The starting design is a 74-residue minibinder that lays two helices against a largely helical surface of its target, a DUF1318 domain-containing protein from Betaproteobacteria.

Target sequence: MKRLLLALAAAISLTSQPALAAPPTPSQINLDIGTPPVIAVRHSLAQRQSRLIRFFDAGIMGLDINGMVKVRDQERLSRQHLSVQQAAGKTIDQENPDRMSLIYAIAEAHGGKEAIPVVKEMMAKRWREQFKSGWWMEDEHGNWIRKP

Starting design: MTLREILKIIYFQQIRETLMEIHVVKKKIGKTKDQIMESSSKKERKKLKKKLKKLKKKRKRLFARLEILFDLAA

The two are predicted to dock like this:
Amino acid sequence: MKRLLLALAAAISLTSQPALAAPPTPSQINLDIGTPPVIAVRHSLAQRQSRLIRFFDAGIMGLDINGMVKVRDQERLSRQHLSVQQAAGKTIDQENPDRMSLIYAIAEAHGGKEAIPVVKEMMAKRWREQFKSGWWMEDEHGNWIRKP
Amino acid sequence: MTLREILKIIYFQQIRETLMEIHVVKKKIGKTKDQIMESSSKKERKKLKKKLKKLKKKRKRLFARLEILFDLAA
Repeated sequence: MKRLLLALAAAISLTSQPALAAPPTPSQINLDIGTPPVIAVRHSLAQRQSRLIRFFDAGIMGLDINGMVKVRDQERLSRQHLSVQQAAGKTIDQENPDRMSLIYAIAEAHGGKEAIPVVKEMMAKRWREQFKSGWWMEDEHGNWIRKP
Repeated sequence: MTLREILKIIYFQQIRETLMEIHVVKKKIGKTKDQIMESSSKKERKKLKKKLKKLKKKRKRLFARLEILFDLAA
């Protein structure tokens, strides 16, 4: 019995199955990695930053729980000139796909598919932590609060 | 090196290439939107809006390809 159980444990340990890839831990992920896709996306994000800041300052846009940009005050936006309304839509259509591209680019450098949910959570946390005091953030219930 | 390991290397190369293609398409979308805003011709704007629609469809296909490649590389 004991020898048979030890032999079975050794045989199970010797069978070469690809282990389901464990997700990396946050300590294993370098969010500031400089691969070509990451650098390219960060450059695009940086070029748009001043436009985003103006919408955040105006309270028209805020940051959701996932670190994505949303219109927070649709009535205030609807009272703006049409060109401002169009700029807001363009800004979101450019910003959120770039934020997703950044998540995918970092995940590619950290093991691929299993890294995606970890990188997504880490980036959401970083974007919300870097968000300036007084700007609007969406909580887990969909309520808008001013960042303290 | 196993065949599976070789395929993983190829799929990760394709992921990186697809991320760069998405970057290029996103830049073209931005330029095309700027051209639409700057155009004085209704005919030219109509042509540019058609180009923009094709670029947005390509961006959607590239993100879909990216998801498939991540699955294949898993």

The binder's first helix runs from target E108 and the neighbouring glycine loop, past P37 and A40, to K90 and D93. Its second helix gathers several side chains around target Y104 and ends beside target K113.

All structures and outcomes here are computed predictions, not laboratory measurements. Each mutant is built from and compared with the template, the best design so far.

## Mutant 1: position 54

The first replacement is K to R at position 54, where the second-helix lysine makes no lasting contact with the target. Predicted affinity is essentially unchanged, and the starting design remains the template. Arginine keeps the positive charge and likewise finds no partner.

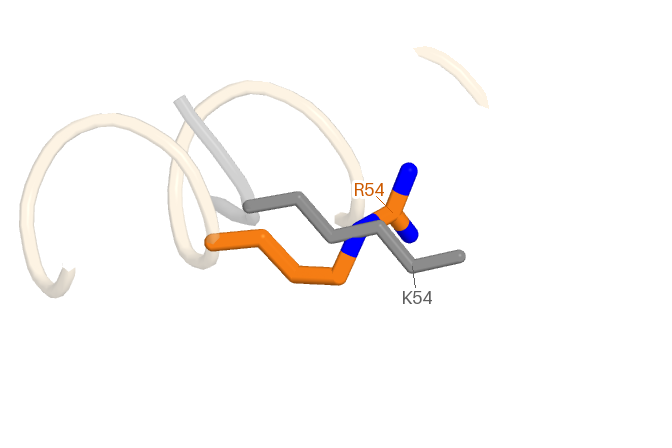
K to R at position 54, with the old side chain gray and the new one orange; target residues, blue in other close-ups, are too distant to appear. These views use one predicted model apiece and draw its polar contacts as dashes; the text goes by what most predictions agree on, which may be fewer bonds.

## Mutant 2: positions 23 and 70

This mutant combines H to M at position 23 with F to E at position 70. Binder H23 rests on target A40, while F70 nestles among target Y104, E108, G112, K113 and I116.

Predicted affinity decreases sharply, and neither replacement is kept. No reliable binding arrangement emerges. A carboxylate would plausibly forfeit the ring's packing and repel target E108, though losing the histidine may also matter.

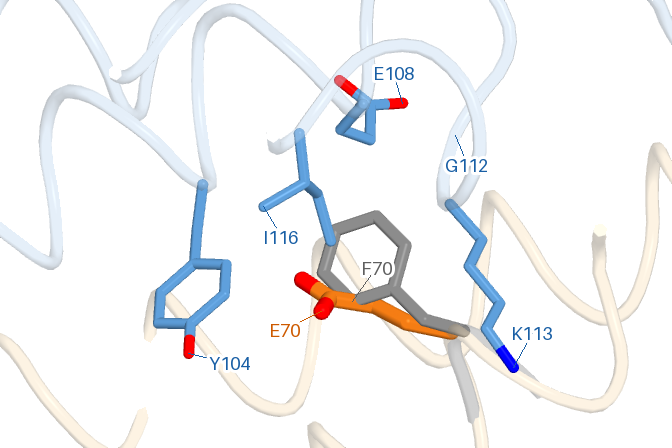
F to E at position 70, overlaid on the template's pose, with target Y104, E108, G112, K113 and I116.

## Mutant 3: positions 15 and 63

Here I to W at position 15 accompanies F to M at position 63. The isoleucine touches target E108, and the phenylalanine lies against target P97 and Y104.

The pair is predicted to diminish binding greatly and is dropped. The binder cannot be placed with confidence. Tryptophan may crowd the first helix, or methionine may cover the target's rings poorly; the effects cannot be separated.

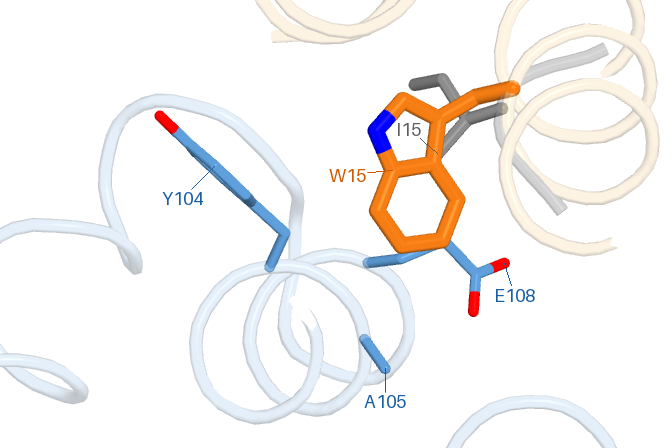
I to W at position 15, overlaid on the template's pose, with target Y104, A105 and E108.

## Mutant 4: position 12

The replacement is F to W at position 12, whose ring lies over target E108, G111 and G112. This mutant is predicted to bind far more weakly, so the template stands. Its placement is uncertain, but size is a likely cause: glycines let a ring approach the backbone closely, perhaps leaving no room for the larger indole.

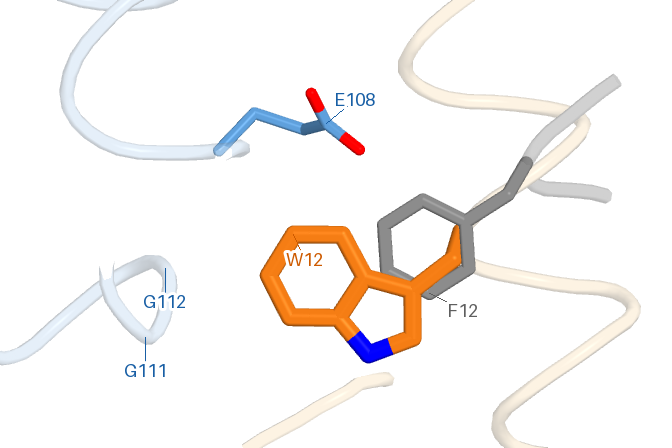
F to W at position 12, beside target E108, G111 and G112.

## Mutant 5: positions 33 and 67

K to L at position 33 comes with E to H at position 67. Binder K33 leans on target K90 and forms a salt bridge with target D93. Binder E67 touches and hydrogen-bonds to target Y104.

Predicted affinity increases, and this mutant becomes the template. Leucine loses the salt bridge but still meets target K90, while histidine preserves both interactions with target Y104. Removing a positive charge beside a target lysine may help, although this pair alone cannot assign the credit.

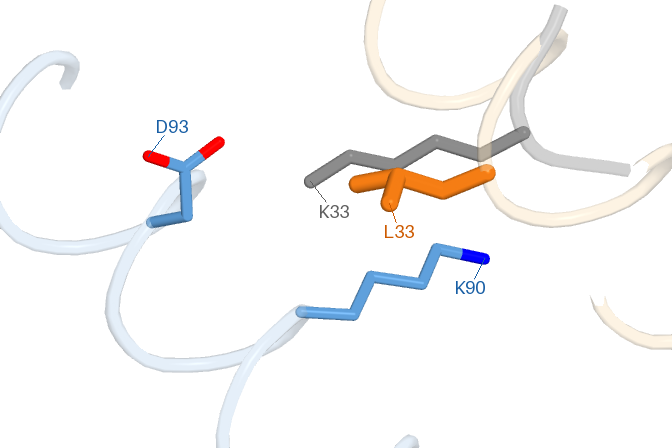
K to L at position 33, beside target K90 and D93.

## Mutant 6: position 70

Next is F to M at position 70, the ring that sits among target Y104, E108, G112, K113 and I116. The predicted effect is strongly negative, and phenylalanine stays. There is no dependable model of the complex. Methionine is also hydrophobic, which suggests that this site needs the broad, rigid shape of a ring as well.

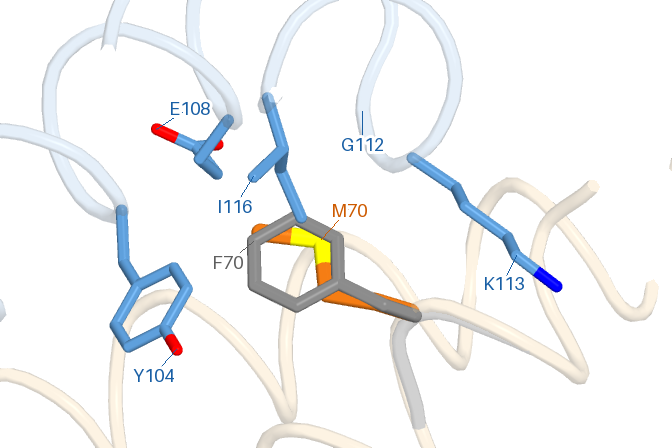
F to M at position 70, overlaid on the template's pose, with target Y104, E108, G112, K113 and I116.

## Mutant 7: position 67

H to E at position 67 restores the original residue where histidine touches and hydrogen-bonds to target Y104. The replacement is predicted to boost binding and enters the template.

Glutamate makes the same contacts, and binder R16 gains packing against target E108. A carboxylate may accept the tyrosine's hydrogen bond more readily. The template now differs from the start only by L33, so leucine accounts for the earlier gain.

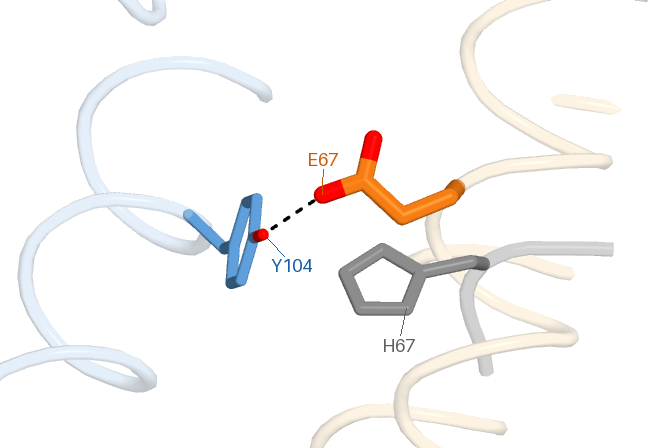
H to E at position 67, beside target Y104.

## Mutant 8: position 70

F to L at position 70 puts a branched side chain where the ring meets target Y104, I116 and their neighbours. Predicted affinity decreases steeply, and the template is retained. No trustworthy pose is found. Like methionine, leucine probably cannot reproduce the flat surface that spans this site.

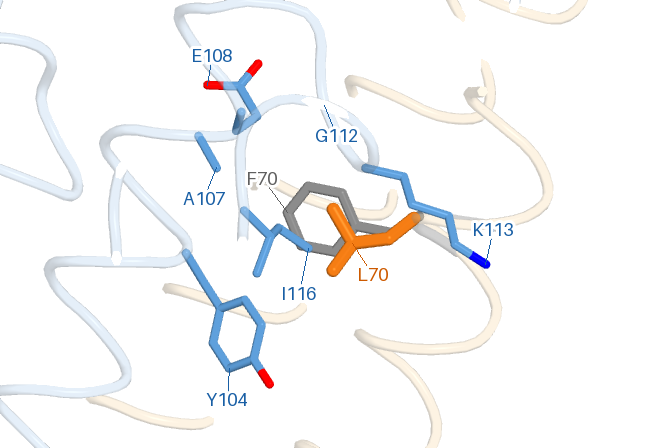
F to L at position 70, overlaid on the template's pose, with target Y104, A107, E108, G112, K113 and I116.

## Mutant 9: position 26

The replacement is K to N at position 26, midway along the first helix. In the template, this lysine lies against target D98 in a salt bridge, hydrogen-bonds to target S44 and sits near positively charged target R48.

The mutant is predicted to bind more tightly and becomes the template. Asparagine hydrogen-bonds to target D98 and Q94, including the backbone of Q94. A short, neutral amide can both donate and accept hydrogen bonds, and it probably suits this polar patch while relieving repulsion from target R48.

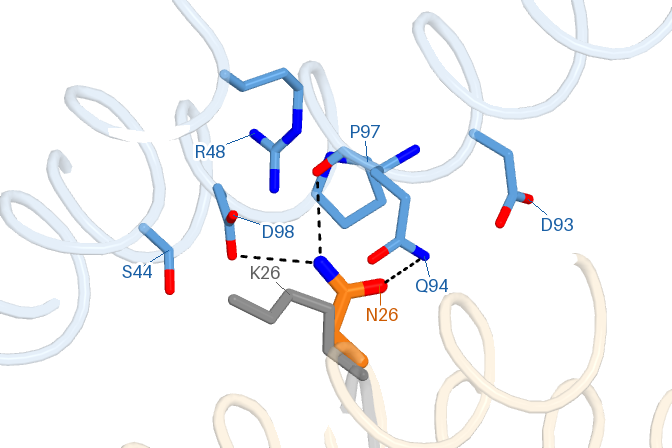
K to N at position 26, among target S44, R48, D93, Q94, P97 and D98.

## Mutant 10: positions 37 and 56

M to Q at position 37 is paired with K to I at position 56. The methionine contacts target Q86, and the lysine forms a salt bridge with target D93.

Predicted affinity holds level, and neither is adopted. Glutamine only grazes target S83 and Q86, and isoleucine has no stable contact. The salt bridge seems dispensable, perhaps because binder R59 also pairs with target D93.

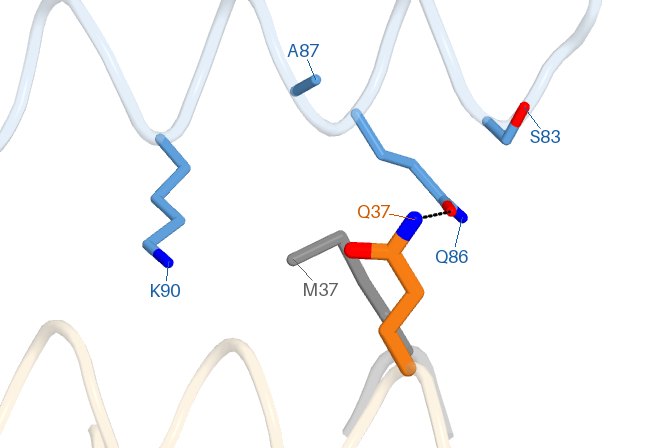
M to Q at position 37, near target S83, Q86, A87 and K90.

## Mutant 11: positions 19 and 63

This mutant carries L to Q at position 19 and F to S at position 63. The leucine fits against target P37, Y104 and A105, and the phenylalanine against target P97 and Y104.

Together they are predicted to diminish binding severely, and both are discarded. The complex has no convincing arrangement. Polar side chains probably strip hydrophobic cover from target Y104, though either replacement could dominate.

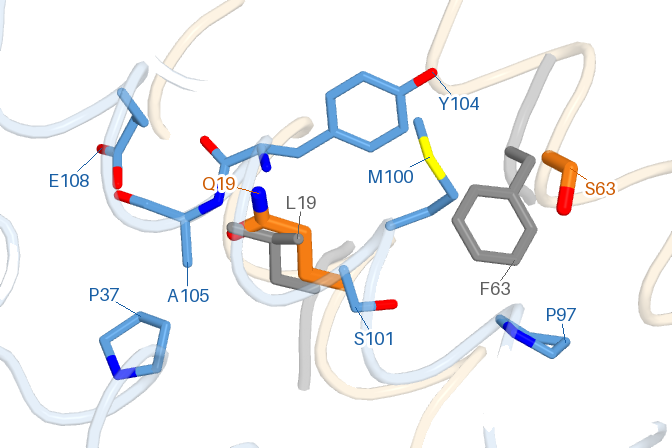
L to Q at position 19 and F to S at position 63, with target P37, P97, M100, S101, Y104, A105 and E108.

## Mutant 12: position 66

L to A at position 66 shortens a second-helix side chain that touches target Y104. The predicted effect is neutral, leaving the template as it is. Alanine no longer reaches the target, and binder L19 loses target P37, but binder F63 picks up target M100. Slight repacking may absorb the loss.

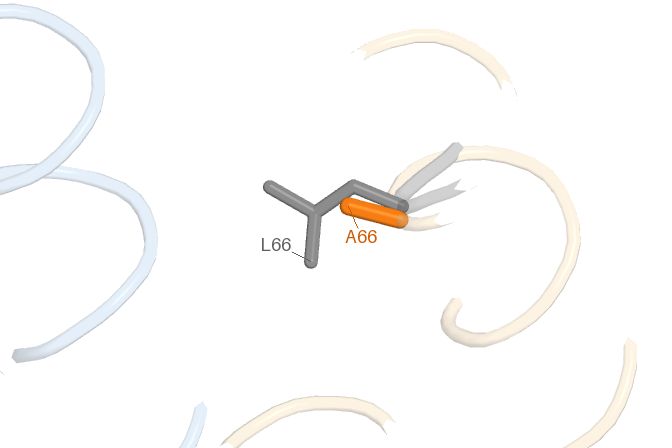
L to A at position 66, with the old binder overlaid on the new pose and no target residue near enough to draw.

## Mutant 13: position 37

M to S at position 37 exchanges the methionine resting on target Q86 for a small polar residue. Predicted affinity hardly moves, and methionine is retained. Serine hydrogen-bonds to target Q86, and binder D34 adds packing against target K90. At this edge of the interface, one modest contact apparently substitutes for another.

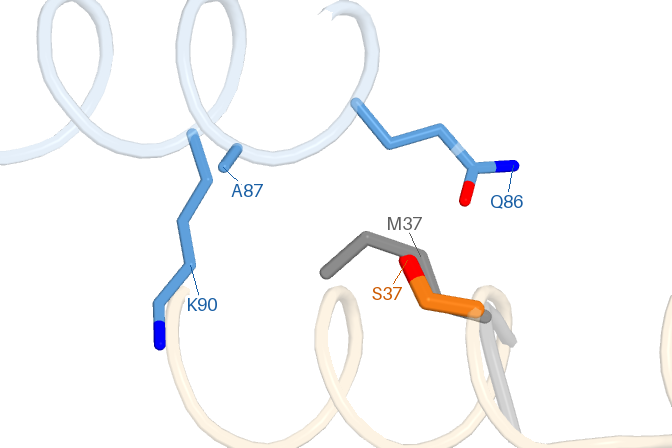
M to S at position 37, near target Q86, A87 and K90.

## Mutant 14: positions 12 and 33

F to G at position 12 removes the ring over target E108, G111 and G112, while L to Y at position 33 enlarges the residue against target K90. The mutant is predicted to bind about as tightly as the template and is not carried forward.

Glycine scarcely reaches target E108. Tyrosine contacts target K90 and D93, hydrogen-bonding to the latter. Binder L19 and F63 gain packing, and binder N26 trades a hydrogen bond to target Q94 for packing. These gains may offset the missing ring, or that ring may contribute little.

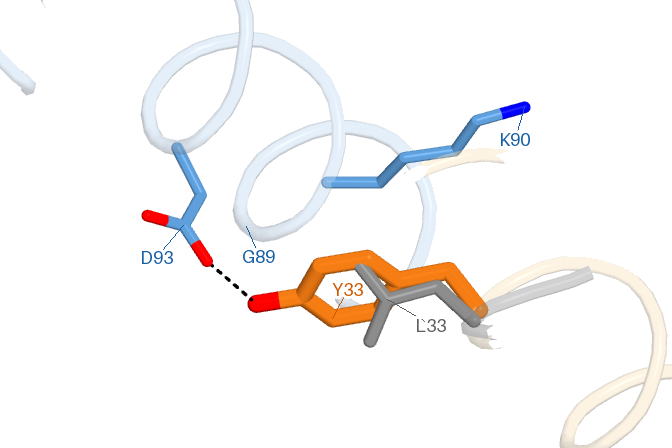
L to Y at position 33, near target G89, K90 and D93.

## Mutant 15: position 29

I to L at position 29 shifts the branch of a side chain that just brushes target D93 and Q94. The predicted effect is negligible, so isoleucine stays. Leucine only skims target Q94, and both isomers seem too marginally engaged for their shape to matter.

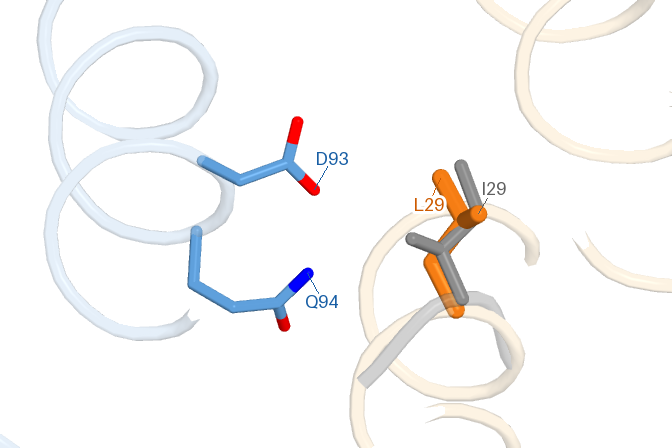
I to L at position 29, near target D93 and Q94.

## Mutant 16: positions 12 and 66

F to H at position 12 joins L to A at position 66. The phenylalanine covers target E108 and the glycine loop, and the leucine touches target Y104.

Predicted affinity remains similar, and the template stands. Histidine rests on target E108 and hydrogen-bonds to its side chain and backbone, plausibly making up for lost loop contact. Alanine again falls short of the target, with binder F63 gaining target M100 and binder L19 losing target P37.

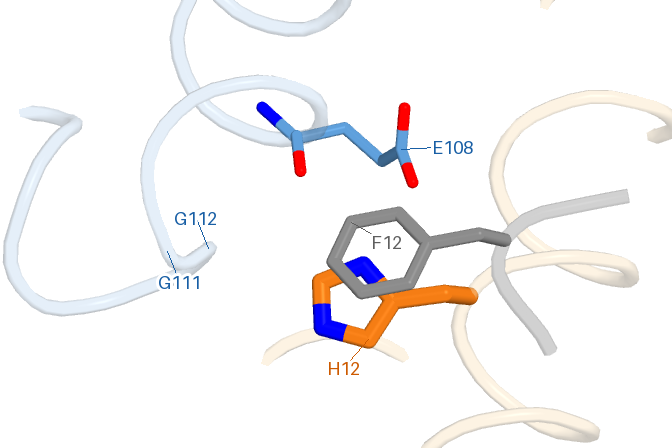
F to H at position 12 in the double mutant, with target E108, G111 and G112.

## Mutant 17: position 12

F to H at position 12 now appears alone, replacing the ring over target E108, G111 and G112. No appreciable change in binding is predicted, and phenylalanine remains. Histidine makes the same bonds to target E108, and binder L19 adds contact with target S101. Its compact ring presumably fits where tryptophan's does not.

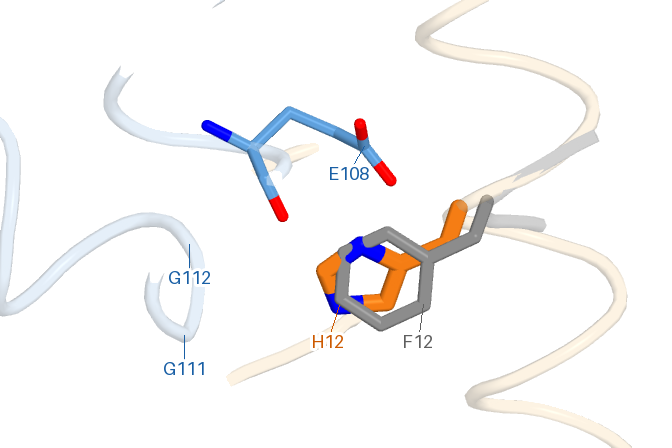
F to H at position 12 alone, with target E108, G111 and G112.

## Mutant 18: positions 12 and 29

F to H at position 12, over target E108 and the glycine loop, is combined with I to L at position 29, at the fringe of target D93 and Q94. Predicted affinity is steady, and neither is kept.

Histidine again bonds to target E108, while leucine makes no persistent contact. Binder L19 gains target S101, and binder K56 loses its salt bridge to target D93, another sign that this bridge may be optional.

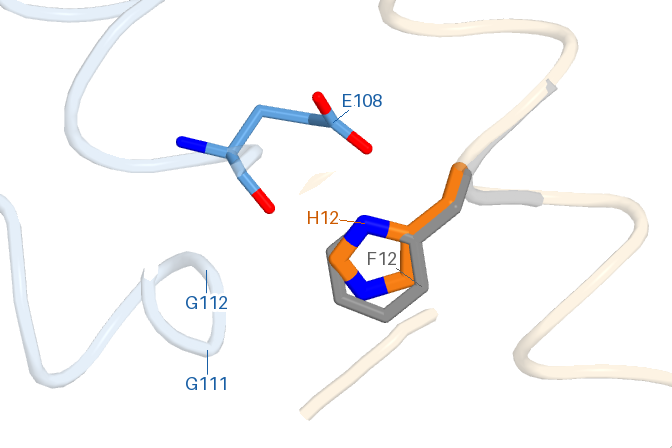
F to H at position 12 in this combination, with target E108, G111 and G112.

## Mutant 19: position 37

M to Y at position 37 puts an aromatic ring where methionine meets target Q86. The predicted effect is neutral, and the template is unchanged. Tyrosine leans on the same glutamine, suggesting an open site with little preference for size or polarity.

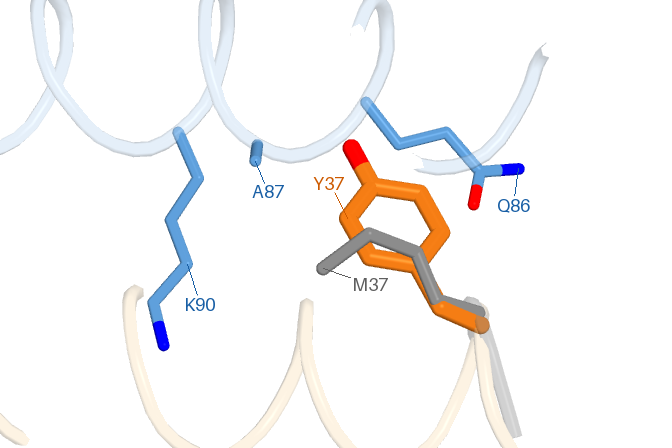
M to Y at position 37, near target Q86, A87 and K90.

## The best design and what the target favors

The best design overall is mutant 9: MTLREILKIIYFQQIRETLMEIHVVNKKIGKTLDQIMESSSKKERKKLKKKLKKLKKKRKRLFARLEILFDLAA

It carries K to N at position 26 and K to L at position 33, and is predicted to bind far more tightly than the start, with a confidently modelled interface.

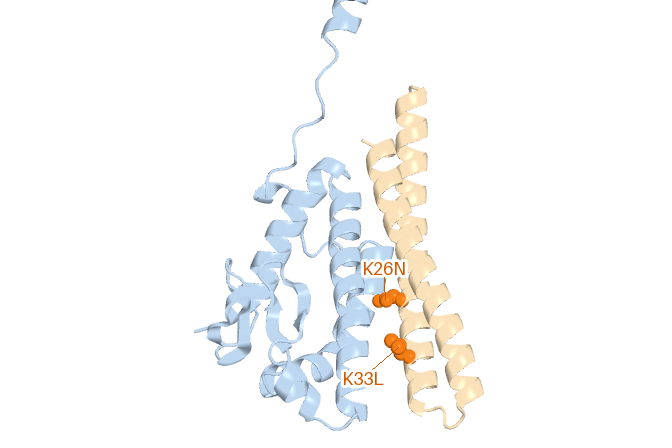
The final complex, with the target pale blue, the binder pale orange and the changed side chains, N26 and L33, as orange spheres.

The predictions favor a hydrophobic core around target Y104. Phenylalanine at binder position 70 is the clearest requirement, since neither methionine nor leucine can stand in for it. Binder I15, L19, H23 and F63 are also worth preserving, although they change only in pairs. Beside that core, glutamate is preferred to histidine at position 67.

Along the first helix, the predictions favor neutral residues over lysines near target R48 and K90, even at the cost of salt bridges. A short hydrogen-bonding amide suits position 26, and leucine suits position 33.

Binder positions 29, 37, 54, 56 and 66 tolerate the replacements tried, and position 12 accepts phenylalanine or histidine. The changes to avoid are tryptophan at position 12, loss of the ring at position 70, polar residues at positions 19 and 63 together, and lysines facing the target's own positive charges.